# Redesigning a two-helix grip on a putative deoxyribonucleotidase

The binder in this story covers a shallow patch on its target, formed mostly by the sides of two helices and finished at the edges by loop residues. The middle of the patch is greasy, with one prominent aromatic ring, while charged side chains sit around the rim. The target is a putative 5'(3')-deoxyribonucleotidase, and the sequence shown may be only one domain of it.

Target sequence: MKLMNVVKLMIRAIARAKKTDKPIVYIDMDNVLVDFQSGIDSLSIWEKNQYEGRYDECPGIFAHMKPMKGAIAAFEVLNKHFDCYILSTAPWDNPGSWQDKRLWVERYLGKGAYKRLILSHHKQLNFGHYLIDDRTKNGAGEFMGEHIHFGTDEFPDWFSVVTYLTSENK

The binder is a 63-residue minibinder that touches the target through two of its helices.

Starting binder sequence: MSLRERIRIMLVDIGQSIVLENLIEALSILKNPKSSKKEKRDARKKIKELRVVHDQIDELANQ

Co-folded model of the target and the binder:
Amino acid sequence: MKLMNVVKLMIRAIARAKKTDKPIVYIDMDNVLVDFQSGIDSLSIWEKNQYEGRYDECPGIFAHMKPMKGAIAAFEVLNKHFDCYILSTAPWDNPGSWQDKRLWVERYLGKGAYKRLILSHHKQLNFGHYLIDDRTKNGAGEFMGEHIHFGTDEFPDWFSVVTYLTSENK
Amino acid sequence: MSLRERIRIMLVDIGQSIVLENLIEALSILKNPKSSKKEKRDARKKIKELRVVHDQIDELANQ
Repeated sequence: MKLMNVVKLMIRAIARAKKTDKPIVYIDMDNVLVDFQSGIDSLSIWEKNQYEGRYDECPGIFAHMKPMKGAIAAFEVLNKHFDCYILSTAPWDNPGSWQDKRLWVERYLGKGAYKRLILSHHKQLNFGHYLIDDRTKNGAGEFMGEHIHFGTDEFPDWFSVVTYLTSENK
Repeated sequence: MSLRERIRIMLVDIGQSIVLENLIEALSILKNPKSSKKEKRDARKKIKELRVVHDQIDELANQ
């Protein structure tokens, strides 16, 4: 008998059981990782006039947005201690935004975000421990875990968010 | 994006990563029941210093 088949399966099961159950953290893009105003600032006068009040529908606006202050560093550091995913809403009426958000994640977050992008209009359907989001729209207000309201007095920046998450993480 | 701007972005990112890693370490000292009174006091002081450095790096990134 190959004594090793059963032992190998047990060894693999033990190794998987030792895999850490890191808390799942969902991280929004717009005004959390991505500076949406930088996209608006890149538009021509014609585009600004045409899309006033609905800039997210402007083709190409998401292609060249800059990161929010401290966002890249915070993602890299948090990803070492938490199971991080990007959970964003791409505007339905801007199909190019779906591709641009995917390319942005690769460009700025790199390998640490590989296959970790979730685009959804229904954020509440994603089970997890924390959602870092500046708004309650698209189901964020119905998230079953803890919603960390980015950009409020309690969570004004990434330093404060990392402080909070680290204090809560056991 | 110019080479100089790419280097500036990378240096800001490295600096903020170091600040946040040190923040996590200092917070772990505060959470550890085996930490001495002195160690916890030093960690609280470090966290205050790290906030200052964090804000300074952000200010430089805007220049």

Every structure and every shift in binding described here came from computation, not from an experiment.

On the target, the greasy centre is made by A73, A74, V77, F159 and V162, with T163 and T166 beside it. K69, E76, K80 and D157 supply the charge. The binder's helix 1 laid V19, L20, L23, I24 and L27 along the centre, while its helix 2 brought L50, R51 and H54 to F159. This starting design was the first parent.

## The middle of helix 1

The first mutant, I24Q/L50V, was predicted to bind much more weakly, so the parent stayed. In the parent, the binder's I24 packed against the target's V77, H81, V162 and T166, and L50 packed on F159. The model could not place the mutant with confidence, so its new contacts are unknown. A polar glutamine probably suited the greasy pocket around I24 poorly, but the two mutations came together and the blame can't be divided.

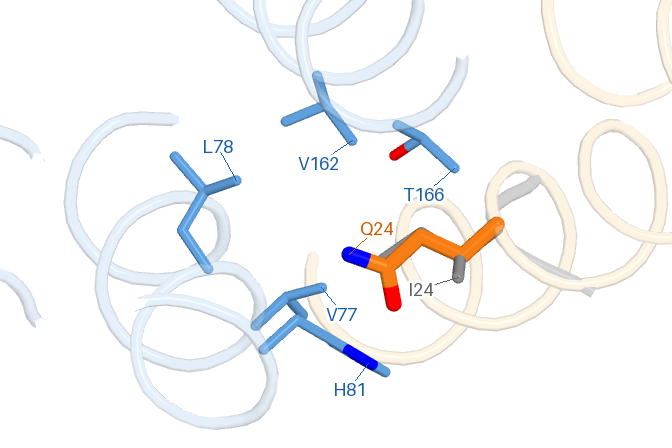
Binder mutation I24Q, laid onto the parent's pose, with the old side chain in gray, the new one in orange and target residues V77, H81, V162 and T166 in blue. Only one of the repeated predictions is pictured each time, with dashes for its possible hydrogen bonds; a bond that most other predictions lack is treated as absent in the text.

Next came D13E/I24A. Predicted binding was again much weaker, and the parent was kept. The binder's D13 had touched the target's I72 and hydrogen-bonded to the backbone of A73, although it sat close to the like-charged E76. Glutamate keeps that negative charge, and alanine leaves far less side chain to fill the space I24 had occupied. Either change could have hurt, and without a reliable pose the pair can't be untangled.

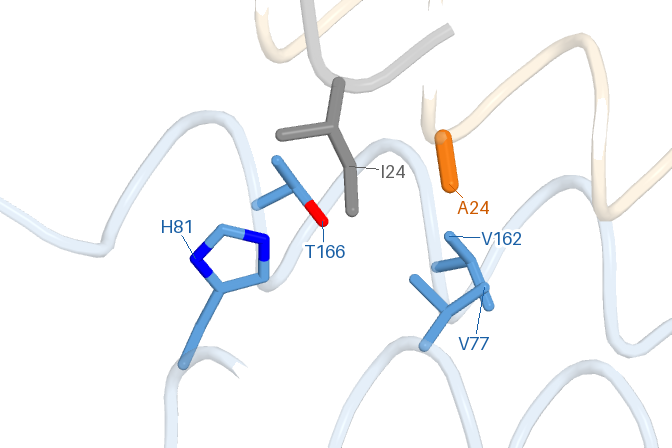
Binder mutation I24A beside target residues V77, H81, V162 and T166.

## Around the F159 ring

R51->I, on helix 2, brought a large predicted loss and was not carried forward. The binder's R51 had done two jobs, forming a salt bridge with the target's D157 and packing on F159. Isoleucine is greasy enough for the ring but has no charge to offer D157, which is the likely reason for the loss, though the mutant had no trustworthy pose to confirm it.

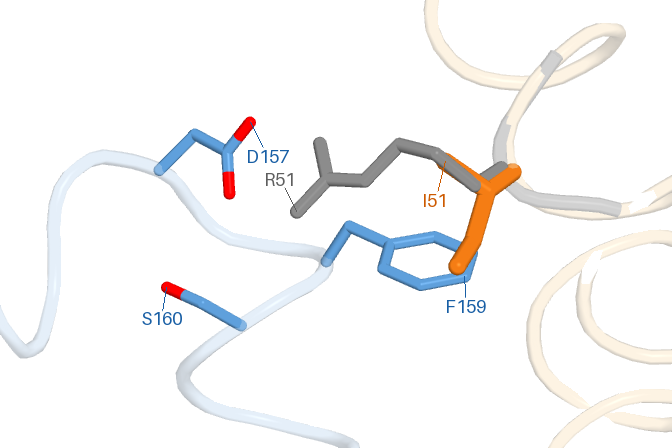
Binder mutation R51I, laid onto the parent's pose, near target residues D157, F159 and S160.

L23->W was tried on the same parent, and the modelled interaction became much weaker. The binder's L23 had packed on the target's F159 and V162. Tryptophan is also greasy, so polarity is not the issue; its bulk may simply have been too much for the space. The prediction gave no dependable placement, so that remains a guess.

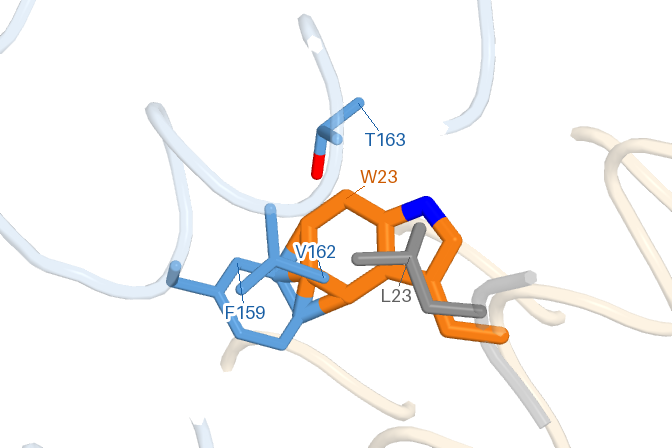
Binder mutation L23W facing target residues F159, V162 and T163.

I47->Y, on helix 2, also left the modelled interface far worse, and the parent held its place. This one is puzzling. The binder's I47 had made only marginal contact with F159, whereas Y47 packed on it properly, and the binder's N62 picked up a contact with K69. On paper the mutant gained contacts, and nothing in them explains the loss.

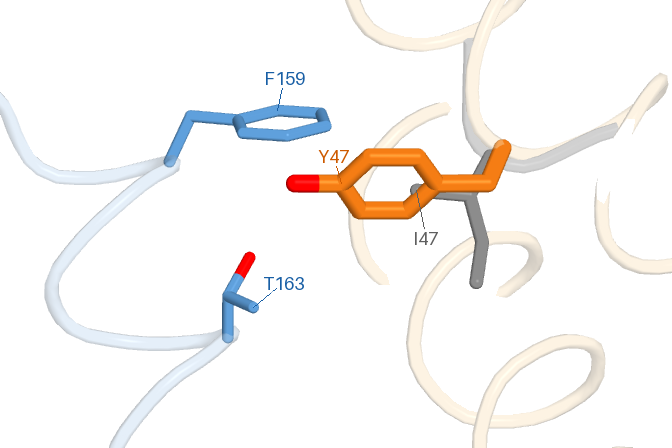
Binder mutation I47Y near target residues F159 and T163.

With L50->M, predicted binding was essentially unchanged, and the parent was retained. Both leucine and methionine packed on the target's F159. They are similar in size and both greasy, which probably explains why the swap made so little difference.

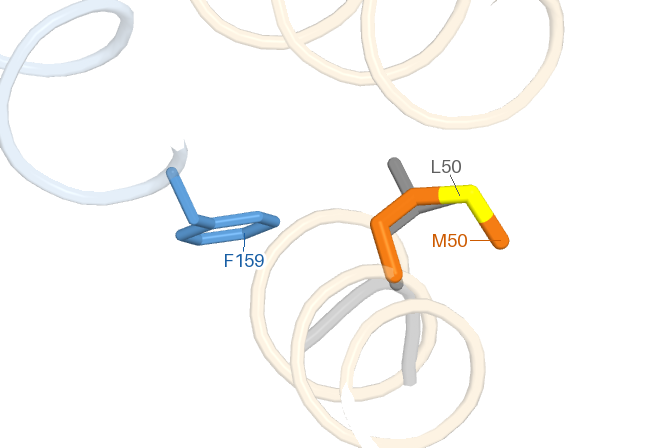
Binder mutation L50M against target residue F159.

## The charged rim

E21->W, on helix 1, was predicted to bind far more weakly than the parent, which stayed in place. The binder's E21 had packed on the target's V77 and formed a salt bridge with K80. Tryptophan can't replace that negative charge, a plausible cause of the drop, although the model offered no confident pose for the mutant.

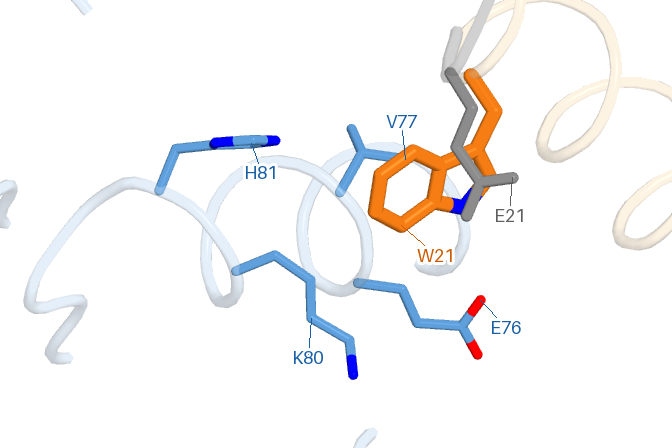
Binder mutation E21W near target residues E76, V77, K80 and H81.

R51->T returned to the partner of D157, and the predicted loss was large once more. The parent did not change. Threonine is polar but uncharged, so like isoleucine it could not keep the salt bridge to the target's D157. It is also much shorter than arginine. Again there was no reliable pose to inspect.

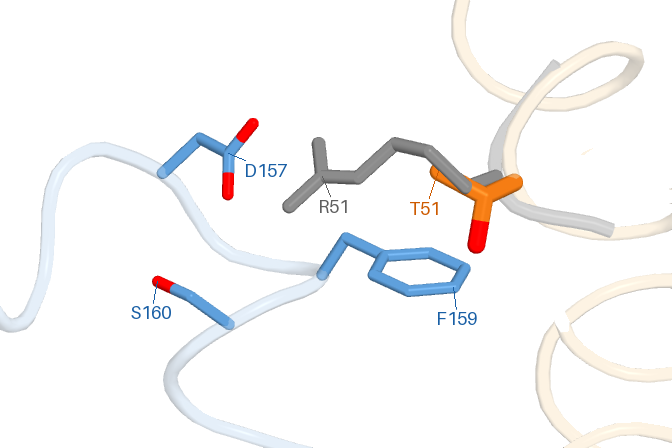
Binder mutation R51T, laid onto the parent's pose, near target residues D157, F159 and S160.

## Along helix 1, from the threonines to K69

I24->T tested position 24 on its own. The mutant was predicted to bind more weakly, and the parent was kept. This time the model did give a usable pose: of the four target residues I24 had touched, T24 kept only T166, losing V77, H81 and V162. Threonine is smaller and more polar than isoleucine, which fits the shrunken contact.

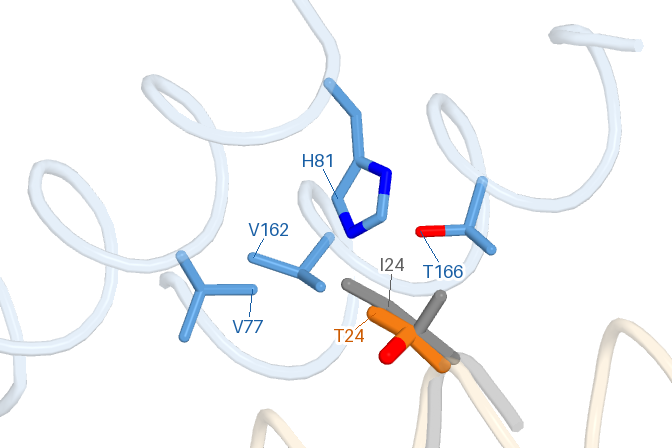
Binder mutation I24T with target residues V77, H81, V162 and T166.

L27->I gave a predicted gain and became the new parent. Yet the contacts looked the same before and after, with both side chains packing on the target's T163 and T166. The two residues are equally greasy and differ only in shape, and the contact list does not say why one should be better.

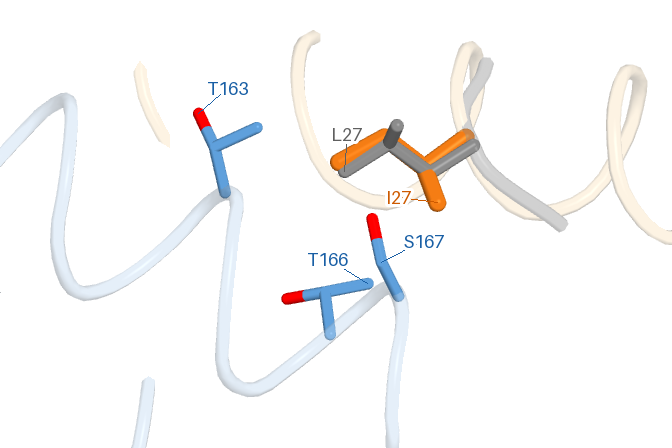
Binder mutation L27I against target residues T163, T166 and S167.

Q16->Y, built on that parent, strengthened the modelled interaction again and was carried forward. The binder's Q16 had only brushed A73, while Y16 packed on the target's K69 and G70. A large aromatic side chain can cover more surface than glutamine, which may account for the gain. Other contacts shifted too: the binder's N62 now hydrogen-bonded to K69, but S17 lost its hydrogen bond to E76, and the binder's D58 came near the like-charged D157.

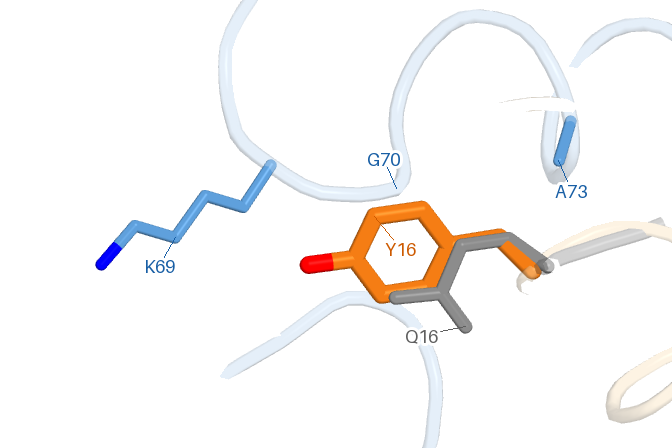
Binder mutation Q16Y near target residues K69, G70 and A73.

I24H/R51M was then tried on the updated parent. Predicted binding was much weaker, and the parent stood. Histidine is more polar than the isoleucine that had packed on V77, H81, V162 and T166, and methionine lacks the charge that R51 offered D157. Both losses are plausible causes, but the mutations arrived together and the pose was not dependable.

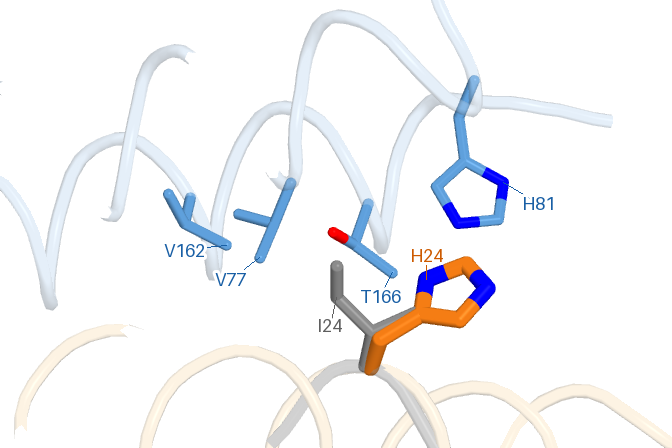
Binder mutation I24H, laid onto the parent's pose, beside target residues V77, H81, V162 and T166.

## The end of the patch near K69 and E76

S17->V left predicted binding about level, so the parent was not replaced. The binder's S17 had made only slight contact with A73, E76 and V77, while V17 packed on A73. Elsewhere, the salt bridge between the binder's E5 and the target's K66 disappeared. A small greasy gain may have been offset by that loss.

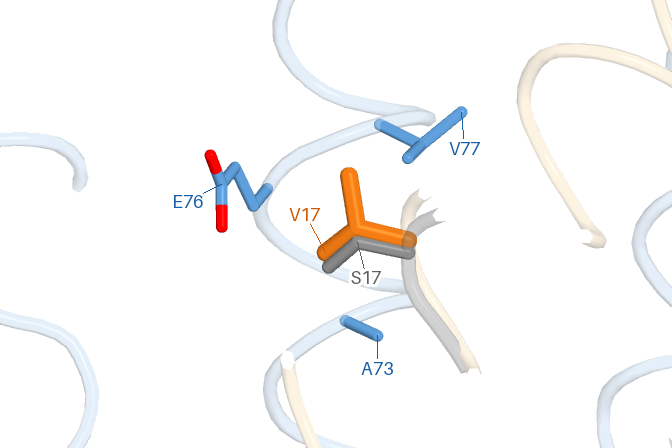
Binder mutation S17V near target residues A73, E76 and V77.

D13H/N62D changed both helices at once, and the pair was predicted to bind more tightly, making it the new parent. The binder's D13 had sat near the like-charged E76; H13 instead hydrogen-bonded to E76 and still packed on I72 and A73, though the hydrogen bond to A73's backbone was gone. At the other site, D62 turned N62's hydrogen bond with the target's K69 into a salt bridge. Both changes suit the charges they face, but no mutant separated them. The E5 to K66 salt bridge was absent here as well.

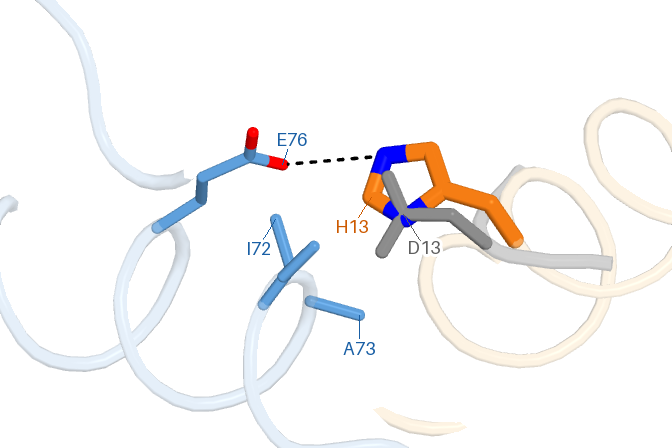
Binder mutation D13H facing target residues I72, A73 and E76.

## Back to the threonines and F159

I27->M made no real difference to predicted binding, and the parent was kept. M27 still packed on the target's T163 and T166 and added S167. Meanwhile the binder's K31 lost its hydrogen bonds to the backbones of T166 and N169, touching E168 instead. These gains and losses may roughly have cancelled.

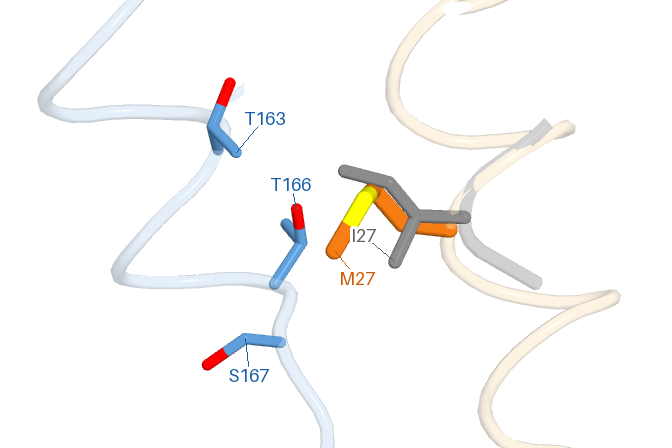
Binder mutation I27M against target residues T163, T166 and S167.

L23->Q weakened the modelled interaction, and the parent survived. The binder's L23 had packed on F159, V162 and T163. Q23 gained hydrogen bonds to T163 and to the backbone of F159, but lost its packing on V162. Putting a polar side chain among greasy neighbours probably cost more than those hydrogen bonds returned.

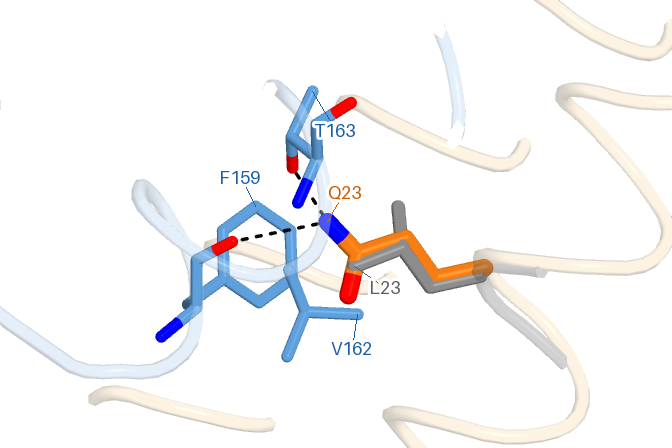
Binder mutation L23Q near target residues F159, V162 and T163.

## The design that came out on top

The best design was therefore the D13H/N62D mutant, which also carried L27I and Q16Y. It was predicted to bind far more tightly than the starting design, with a confidently modelled interface.

Final binder sequence: MSLRERIRIMLVHIGYSIVLENLIEAISILKNPKSSKKEKRDARKKIKELRVVHDQIDELADQ

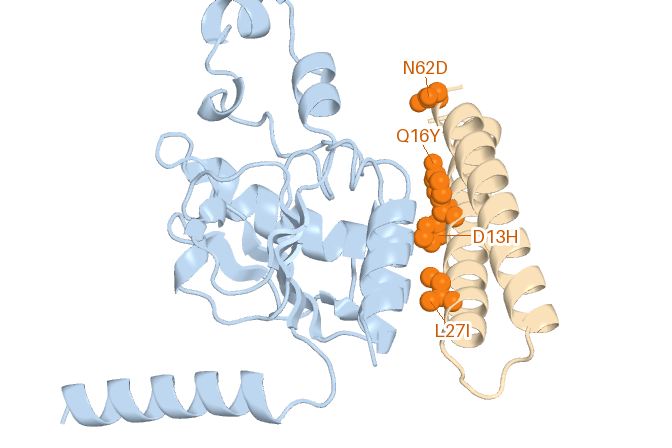
The whole final complex, with the target in pale blue, the binder in pale orange and the side chains that differ from the start shown as orange spheres.

## What this target wants from a binder

The predictions favor a greasy stripe on helix 1. Position 24 should stay isoleucine: threonine alone weakened predicted binding, and glutamine, alanine and histidine all appeared in pairs that did worse. Position 23 favors leucine over both bulky tryptophan and polar glutamine. Position 27 wants a medium-sized greasy side chain, with isoleucine ahead of leucine and methionine about equal to isoleucine. On helix 2, position 50 accepts leucine or methionine against F159, while valine was tested only alongside another change.

Charge matters at the rim. The predictions favor arginine at position 51, facing D157, and glutamate at 21, facing K80; uncharged replacements there are best avoided. Near K69, tyrosine at 16 helped. Histidine at 13, by E76, and aspartate at 62, by K69, look promising as a pair, but their separate worth is untested. Finally, position 47 is a caution: a tyrosine there added contact with F159 and still fared much worse, so more contact alone is not a safe guide.